The starting design was a 65-residue minibinder of three helices, set against the UPF0102 protein KDF58_08160 from Alphaproteobacteria. It lay along one target helix and reached a tryptophan-rich loop nearby. All structures and binding effects described here were predicted by computation, and none was measured.

Target sequence: MAKQSKKKAYKLGHYAEFFATLILRLKGYSIVARRYKTKVGEIDIIARKGALTIFCEVKARDDYSKAAYSLSQKQINRINRAAEYYMAHLKSGPDHNNFENNLYRCDMILIIPWRWPVHIKNAW

Starting design: MKKTLEELVDEMAKEVGVGENKDEIIEYYEKYIERYEKGLMKDKSPKAKRDYKALKLLVKKLKEM

A model of the two together, with the target as the first chain:
């Protein structure tokens, strides 16, 4: 029973994340990675638009509530560490001109059944 | 030049077809489409309508694959 519910929750989260990529692509973002995992943390979606990189958390919930889009400090730290890891390895590519401006933002996308997805910029 | 809606949706449909459970994702998205069409959603902004049209087209293309 509980194990079956966890598998269903994983699948729903996966479909919600793909739904979030549709929303982002419609806003002009290119999807760089989904489920970016590192030893220090993980990020649901990494996307880029021009010089801006966003690190996006997807929250799929049953209903709208303030708890639906809150992140614990532990979750925030894990996401931030993974974002720092990503940004460090982005600069390791061949000659970046050294003039690059690494703009980034941390966003959230809420996916709930009775409301169209909500994109929250600067969520943490 | 930015991609057209149809080009973007075609790319996404192909991404789903690789190792994904197409029937389950269609069922998930159809719930959102149905709720939107029945007026059960609170957001009717132009952005929501654009996203709805894109999702509907995506589901149509997934069913055709």
């Amino acid at each position: 029973m509980a194990k079956q519910s966890k598998k269903k929750a994983y699948k729903l989260g996966h479909y919600a994340e793909f739904f979030a990529t549709l929303i982002l692509r419609l806003k002009g973002y290119s999807i760089v990675a989904r489920r970016y995992k590192t030893k220090v943390g993980e990020i649901d979606i990494i996307a880029r638009k021009g010089a801006l990189t966003i690190f996006c958390e997807v929250k799929a919930r049953d209903d709208y509530s303030k708890a639906a889009y809150s992140l614990s400090q532990k979750q925030i730290n894990r996401i931030n560490r993974a974002a720092e890891y990503y940004m460090a390895h982005l600069k390791s590519g061949p000659d970046h001109n050294n003039f690059e401006n690494n703009l980034y933002r941390c966003d959230m996308i809420l996916i709930i059944p009775w409301r169209w997805p909500v994109h929250i910029k600067n969520a943490w | 030049m930015k991609k057209t809606l149809e080009e973007l949706v075609d790319e996404m449909a192909k991404e789903v077809g690789v190792g994904e459970n197409k029937d389950e994702i269609i069922e998930y998205y159809e719930k959102y489409i149905e709720r939107y069409e029945k007026g059960l959603m609170k957001d009717k902004s132009p952005k929501a309508k654009r996203d709805y049209k894109a999702l509907k087209l995506l589901v149509k293309k997934l069913k055709e694959m």

The binder's first helix faced target Phe18, Leu22 and Arg25. Its second ran from target Tyr15 past Phe19 to the loop bearing Trp114 and Trp116, and its third covered target Ile23, Leu26 and Trp116. Each step changed binder residues in the working design, the best so far, and was judged against it.

The first step was Leu8→Ile, in the first helix, where leucine rested against target Arg25 and Leu26. Predicted affinity rose, and the change was kept. Isoleucine touched the same residues, while binder Arg50 gained a hydrogen bond to the backbone of target Leu26. The differently branched side chain may have let the helices settle more closely.

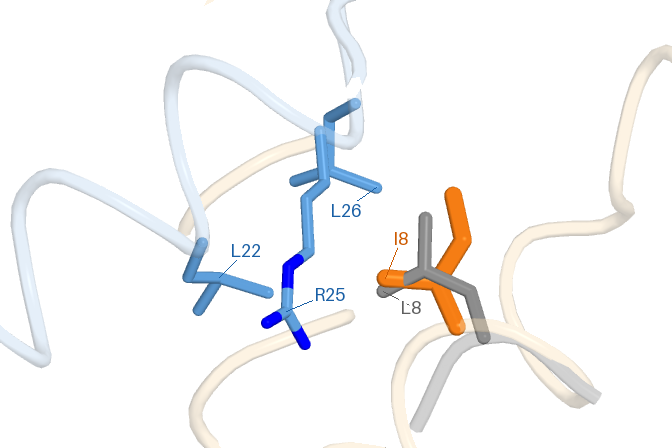
Leu8→Ile beside target Leu22, Arg25 and Leu26, with the old side chain gray, the new one orange and target residues blue. Only one of the repeated predictions is pictured each time, with dashes for its possible hydrogen bonds; only those that persist from model to model count as bonds in the text.

Next came Ile8→Lys/Glu15→Arg/Glu20→Tyr. Ile8 lay on target Arg25 and Leu26, Glu15 touched Phe18 and formed a salt bridge with Arg25, and Glu20, in a loop, had no lasting contact. By the model, this variant was less likely to bind. Tyr20 reached target His14, Glu17, Phe18 and Arg34, but Arg15 put positive charge beside target Arg25 and Arg34. Trading attraction for repulsion plausibly outweighed the new contacts.

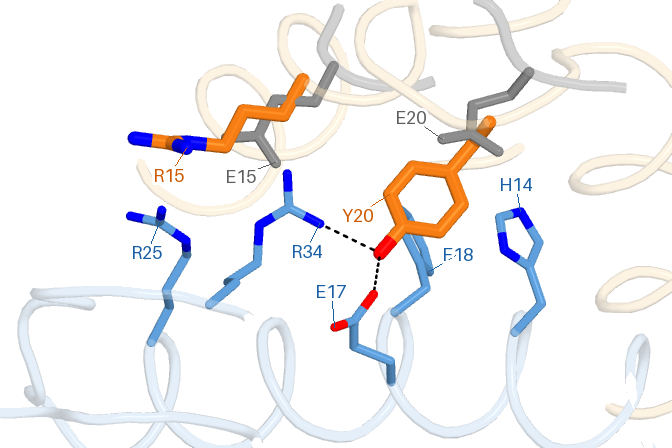
Glu20→Tyr and Glu15→Arg with target His14, Glu17, Phe18, Arg25 and Arg34.

Asn21→His altered a loop residue that only grazed target Tyr15. Predicted affinity held level, and the change was not adopted. Histidine found no stable partner, so little was gained or lost.

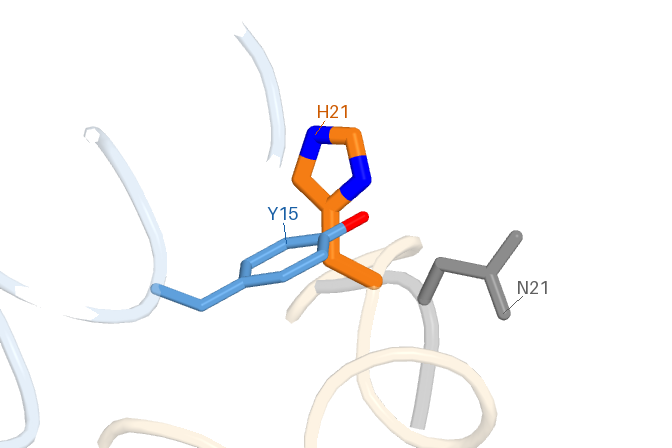
Asn21→His near target Tyr15.

Ile25→Leu/Tyr32→Asn/Asp51→Asn involved the second and third helices. Ile25 touched target Tyr15 and Phe18, Tyr32 bridged Phe19 and the tryptophan loop, and Asp51 met Ile23, Leu26 and Trp116. Predicted affinity fell. Leu25 lost target Phe18, Asn51 lost Leu26, and Asn32 kept only Phe19. Removing the ring that spanned helix and loop was a likely cost, though it was not tested alone.

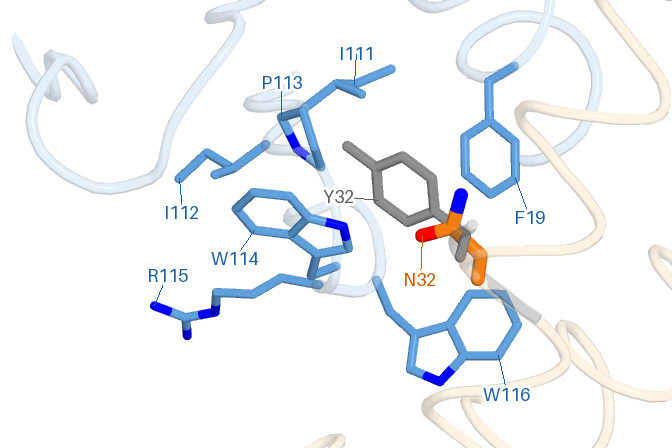
Tyr32→Asn with target Phe19 and the stretch from Ile111 to Trp116.

The following step combined Asn21→His/Tyr28→Phe/Asp51→Ile. Asn21 skimmed target Tyr15, Tyr28 lay against Leu12 and Tyr15, and Asp51 sat among Ile23, Leu26 and Trp116. The model made binding more likely, and this became the working design. His21 now touched target His14, Phe28 exchanged Leu12 for Trp114, and Ile51 added Phe19. Since histidine alone had been neutral, the benefit may have come from offering less polar side chains to a hydrophobic surface.

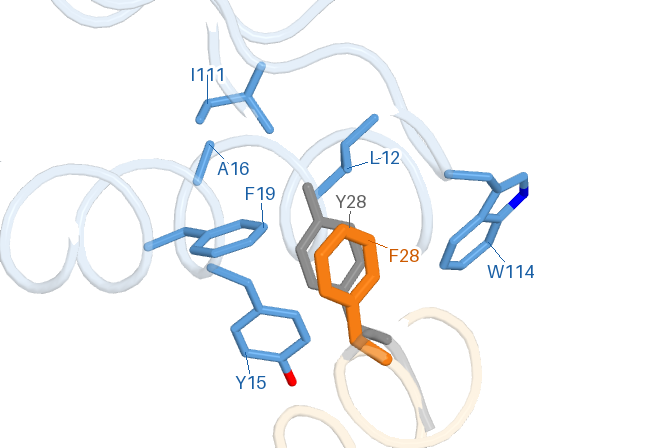
Tyr28→Phe among target Leu12, Tyr15, Ala16, Phe19, Ile111 and Trp114.

Met41→Arg replaced a loop residue that lay across target Trp114, Arg115 and Trp116. Predicted affinity dropped. Arginine still touched the latter two but met Trp114 through a backbone hydrogen bond. A charged group may have suited this aromatic patch poorly, particularly beside target Arg115.

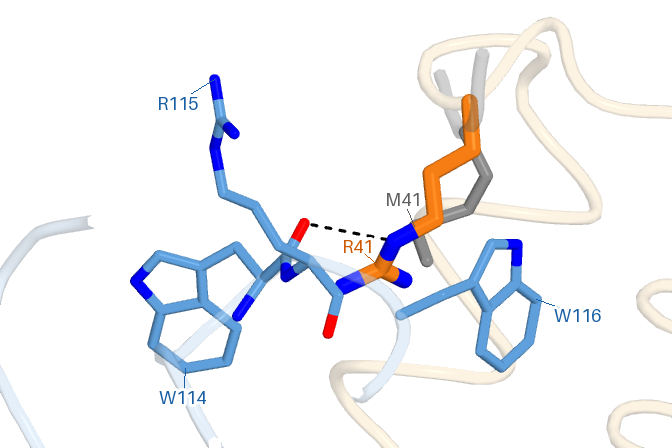
Met41→Arg against target Trp114, Arg115 and Trp116.

In Met12→Leu/Ile51→Glu, the methionine had contacted target Phe18 and Leu22, and the isoleucine Phe19, Ile23, Leu26 and Trp116. The variant was about as likely to bind, by the model, and was set aside. Leu12 lost target Phe18 and Glu51 lost Phe19, but the glutamate hydrogen-bonded to Trp116 and binder Tyr32 touched more of the target loop. These effects perhaps cancelled.

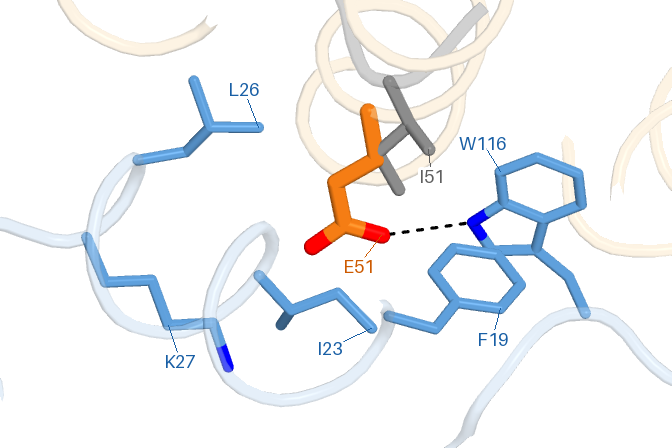
Ile51→Glu with target Phe19, Ile23, Leu26, Lys27 and Trp116.

Met41→Ser returned to the methionine covering target Trp114, Arg115 and Trp116. Predicted affinity declined. Serine scarcely reached Trp116 and was probably too short to cover the tryptophans.

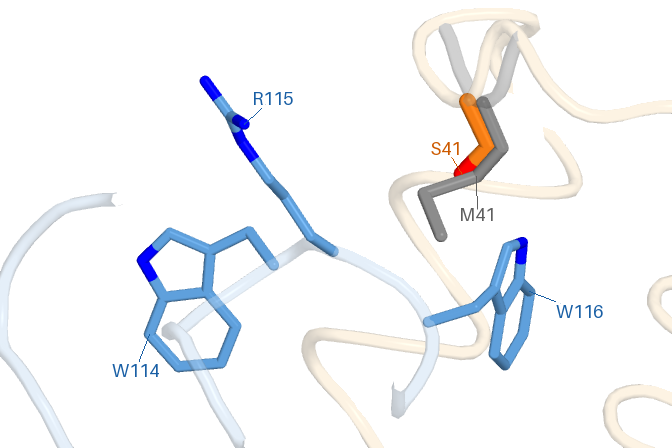
Met41→Ser beside target Trp114, Arg115 and Trp116.

Met41→Tyr put a ring in place of that same methionine on the tryptophan loop. Predicted affinity was essentially unchanged, and methionine stayed. Tyrosine contacted the same target residues as arginine had, in the same ways, so contacts alone did not explain their different outcomes. Together, the variants suggested a preference for a large, uncharged side chain.

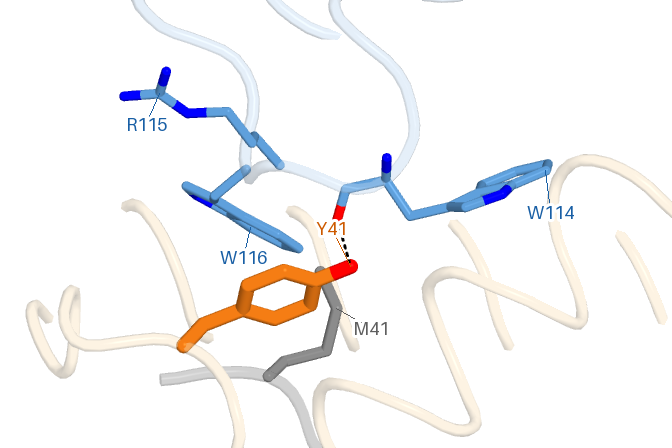
Met41→Tyr against target Trp114, Arg115 and Trp116.

Met12→Ser/Gly19→Ser changed the methionine lying on target Phe18 and Leu22 and a loop glycine with no persistent contact. Predicted affinity rose, and both serines were carried forward. Ser12 hydrogen-bonded to target Arg25, and Ser19 settled on Phe18. Binder Glu11 now touched target Arg25, and binder Glu15 hydrogen-bonded to target Thr21. A smaller residue at position 12 may have let these polar groups approach, although neither change was isolated.

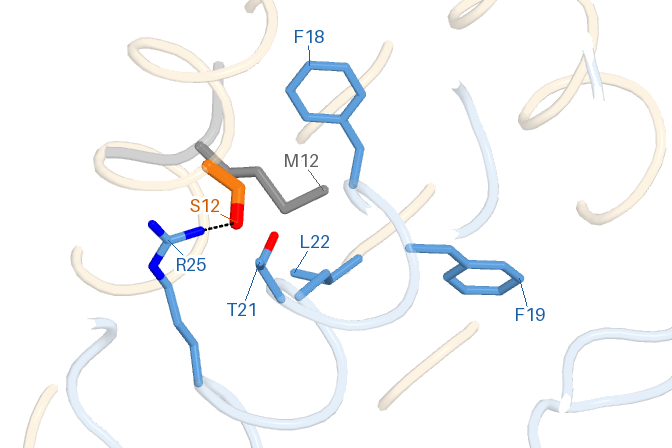
Met12→Ser with target Phe18, Phe19, Thr21, Leu22 and Arg25.

Leu5→Gly/Ser19→Pro/Leu55→Ala followed. Leu5 brushed target Leu26, Ser19 touched Phe18, and Leu55 rested on Phe19. The variant was far less likely to bind, by the model, which could not place it reliably, so its contacts were unknown. Glycine destabilizes helices, proline restricts the backbone, and losing leucines removes hydrophobic bulk, so the binder's own fold may have suffered.

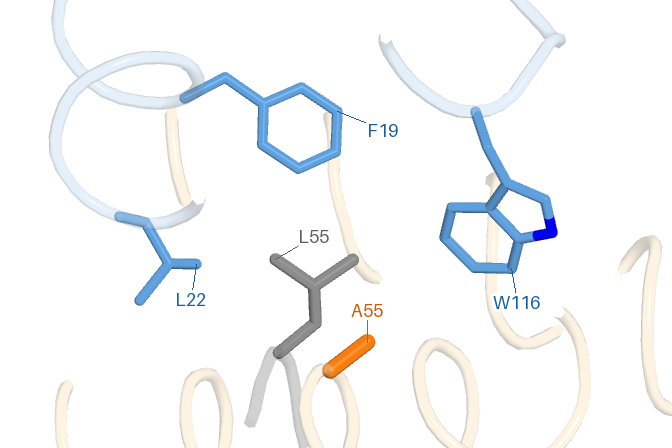
Leu55→Ala near target Phe19, Leu22 and Trp116, with the variant laid onto the earlier design's pose.

In Lys31→Tyr/Ile51→Arg, the lysine had lain along target Trp114 and the isoleucine against Phe19, Ile23 and Trp116. Predicted affinity went down. Tyr31 moved to target Pro113, while Arg51 lost Phe19 and came close to Lys27. Because glutamate had been tolerated at position 51, positive charge seemed a likelier liability there than polarity itself.

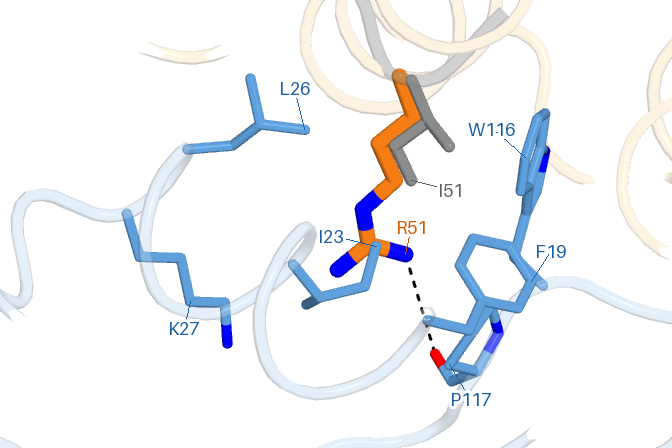
Ile51→Arg among target Phe19, Ile23, Leu26, Lys27, Trp116 and Pro117.

The next step was Ser12→Asn/Glu15→Gly/Arg35→Lys. Ser12 bonded to target Arg25, and Arg35 touched Trp114. Glu15 by now formed salt bridges with target Arg25 and Arg34, besides contacting Phe18 and Thr21. Binding became less likely in the model. Asn12 kept the bond to target Arg25 and added others to Thr21 and the Leu22 backbone, and Lys35 stayed on Trp114. Gly15 held nothing, making the missing glutamate the most plausible cause.

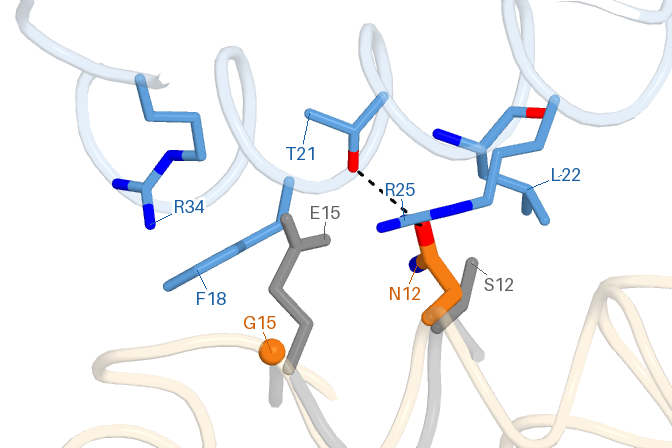
Ser12→Asn and Glu15→Gly with target Phe18, Thr21, Leu22, Arg25 and Arg34.

Phe28→Trp enlarged a ring that sat among target Leu12, Tyr15, Phe19 and Trp114. Predicted affinity stayed about the same, and phenylalanine was retained. Tryptophan exchanged target Phe19 for Pro113, suggesting that the site had room for a larger ring but no need of one.

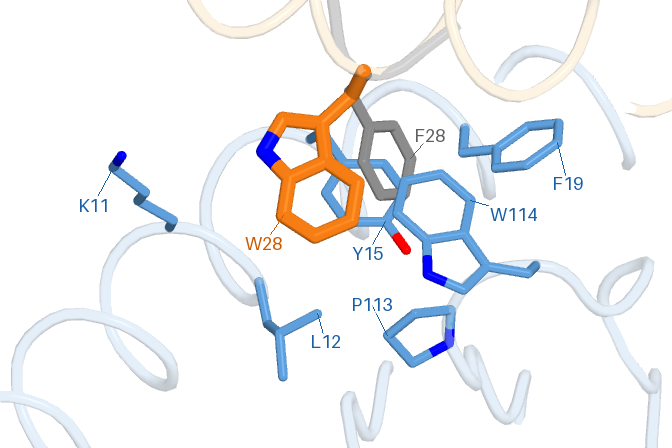
Phe28→Trp with target Lys11, Leu12, Tyr15, Phe19, Pro113 and Trp114.

Glu15→Arg/Ala54→Phe altered the glutamate paired with target Arg25 and Arg34 and a third-helix alanine touching Leu26. Predicted affinity fell sharply. Phe54 still touched only Leu26, whereas Arg15 faced both target arginines, and the hydrogen bond from binder Ser12 disappeared. Repulsion was again a likely reason, though the added bulk at position 54 may have contributed.

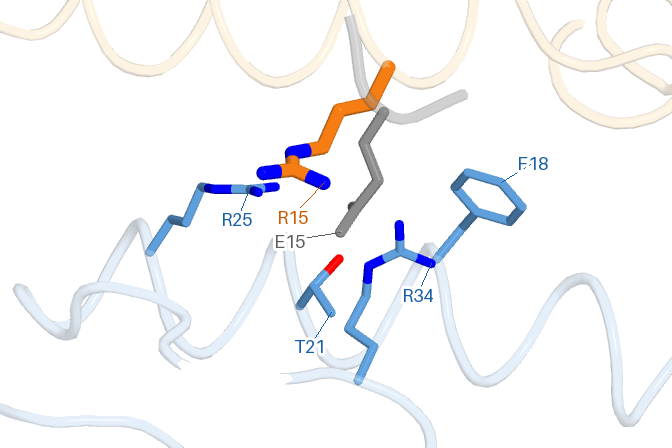
Glu15→Arg beside target Phe18, Thr21, Arg25 and Arg34.

Tyr52→Val changed a third-helix residue in only marginal contact with target Trp116. The model found binding neither more nor less likely, and tyrosine remained. Valine did lie against Trp116, but this position apparently contributed little.

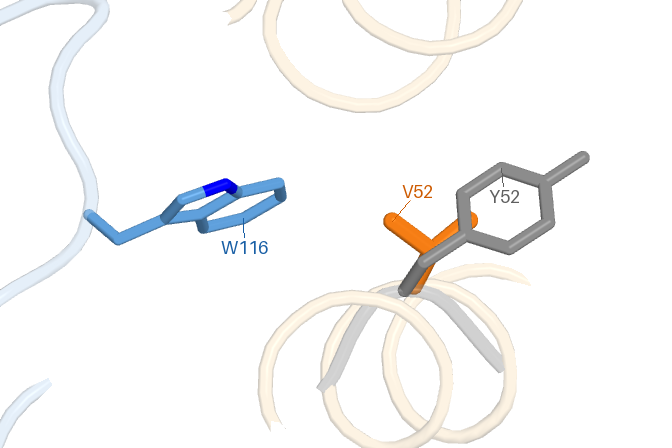
Tyr52→Val next to target Trp116.

In Ser12→Ala/Lys31→Glu/Ala54→Lys, the original residues had contacted target Arg25, Trp114 and Leu26, respectively. Predicted affinity dropped steeply. Glu31 and Lys54 kept their partners, but Ala12 could not hydrogen-bond to Arg25 and hardly touched the target. Losing the hydroxyl may have mattered, as may placing a charge on target Leu26; the effects could not be separated.

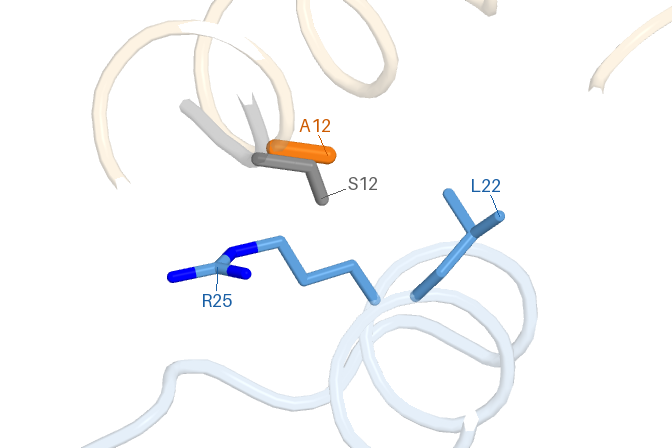
Ser12→Ala near target Leu22 and Arg25.

Ser12→Arg replaced only the serine bonded to target Arg25. By the model, the variant was much less likely to bind. Arginine hydrogen-bonded to target Thr21 and the Phe18 backbone, but brought its charge close to Arg25 and Arg34, and binder Glu15 lost its hold on target Phe18 and Thr21. A long, positive side chain probably both repelled the target and disturbed the neighboring contacts.

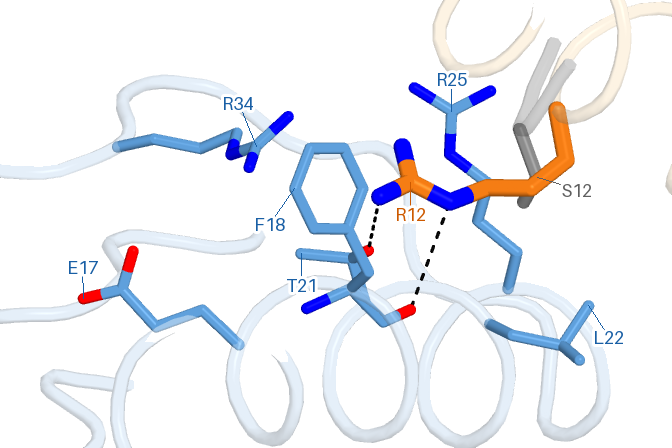
Ser12→Arg among target Glu17, Phe18, Thr21, Leu22, Arg25 and Arg34.

The best design overall therefore carried Leu8→Ile/Met12→Ser/Gly19→Ser/Asn21→His/Tyr28→Phe/Asp51→Ile. Its predicted affinity was far above that of the starting design, and its interface was modelled with confidence.

Final design: MKKTLEEIVDESAKEVGVSEHKDEIIEFYEKYIERYEKGLMKDKSPKAKRIYKALKLLVKKLKEM

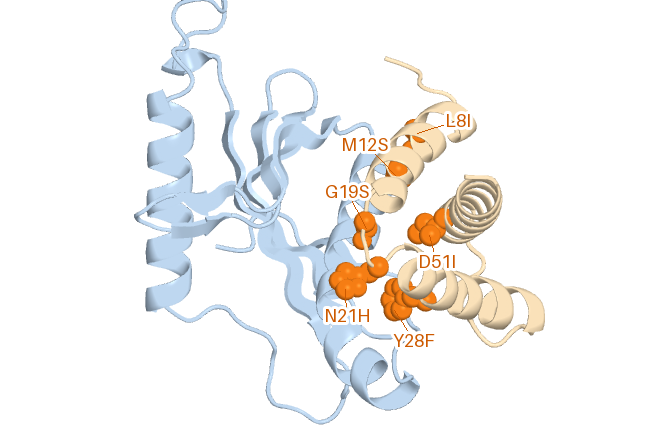
The final complex, with the target pale blue, the binder pale orange and side chains that differ from the start as orange spheres.

The predictions favored a binder that answered two kinds of target surface. The basic patch of target Arg25 and Arg34 was best met by acidic and small polar groups: glutamate at binder position 15, supported by Glu11 and a serine at 12, with Ile8 alongside on target Arg25 and Leu26. The hydrophobic surface of target Tyr15, Phe19, Ile23, Trp114 and Trp116 was best met by rings at binder positions 28 and 32, a large uncharged residue at 41, and isoleucine at 51, although glutamate was tolerated there in combination. Binder position 52 appeared permissive.

The clearest thing to avoid was positive charge near the target's basic residues, since every variant placing arginine at binder position 12, 15, 41 or 51 lowered predicted affinity. Shortening Met41 was also unfavorable. Less certainly, because these changes came in groups, the predictions argued against shrinking binder Tyr32 or Leu55, replacing Ala54 with something larger, or introducing glycine into the first helix.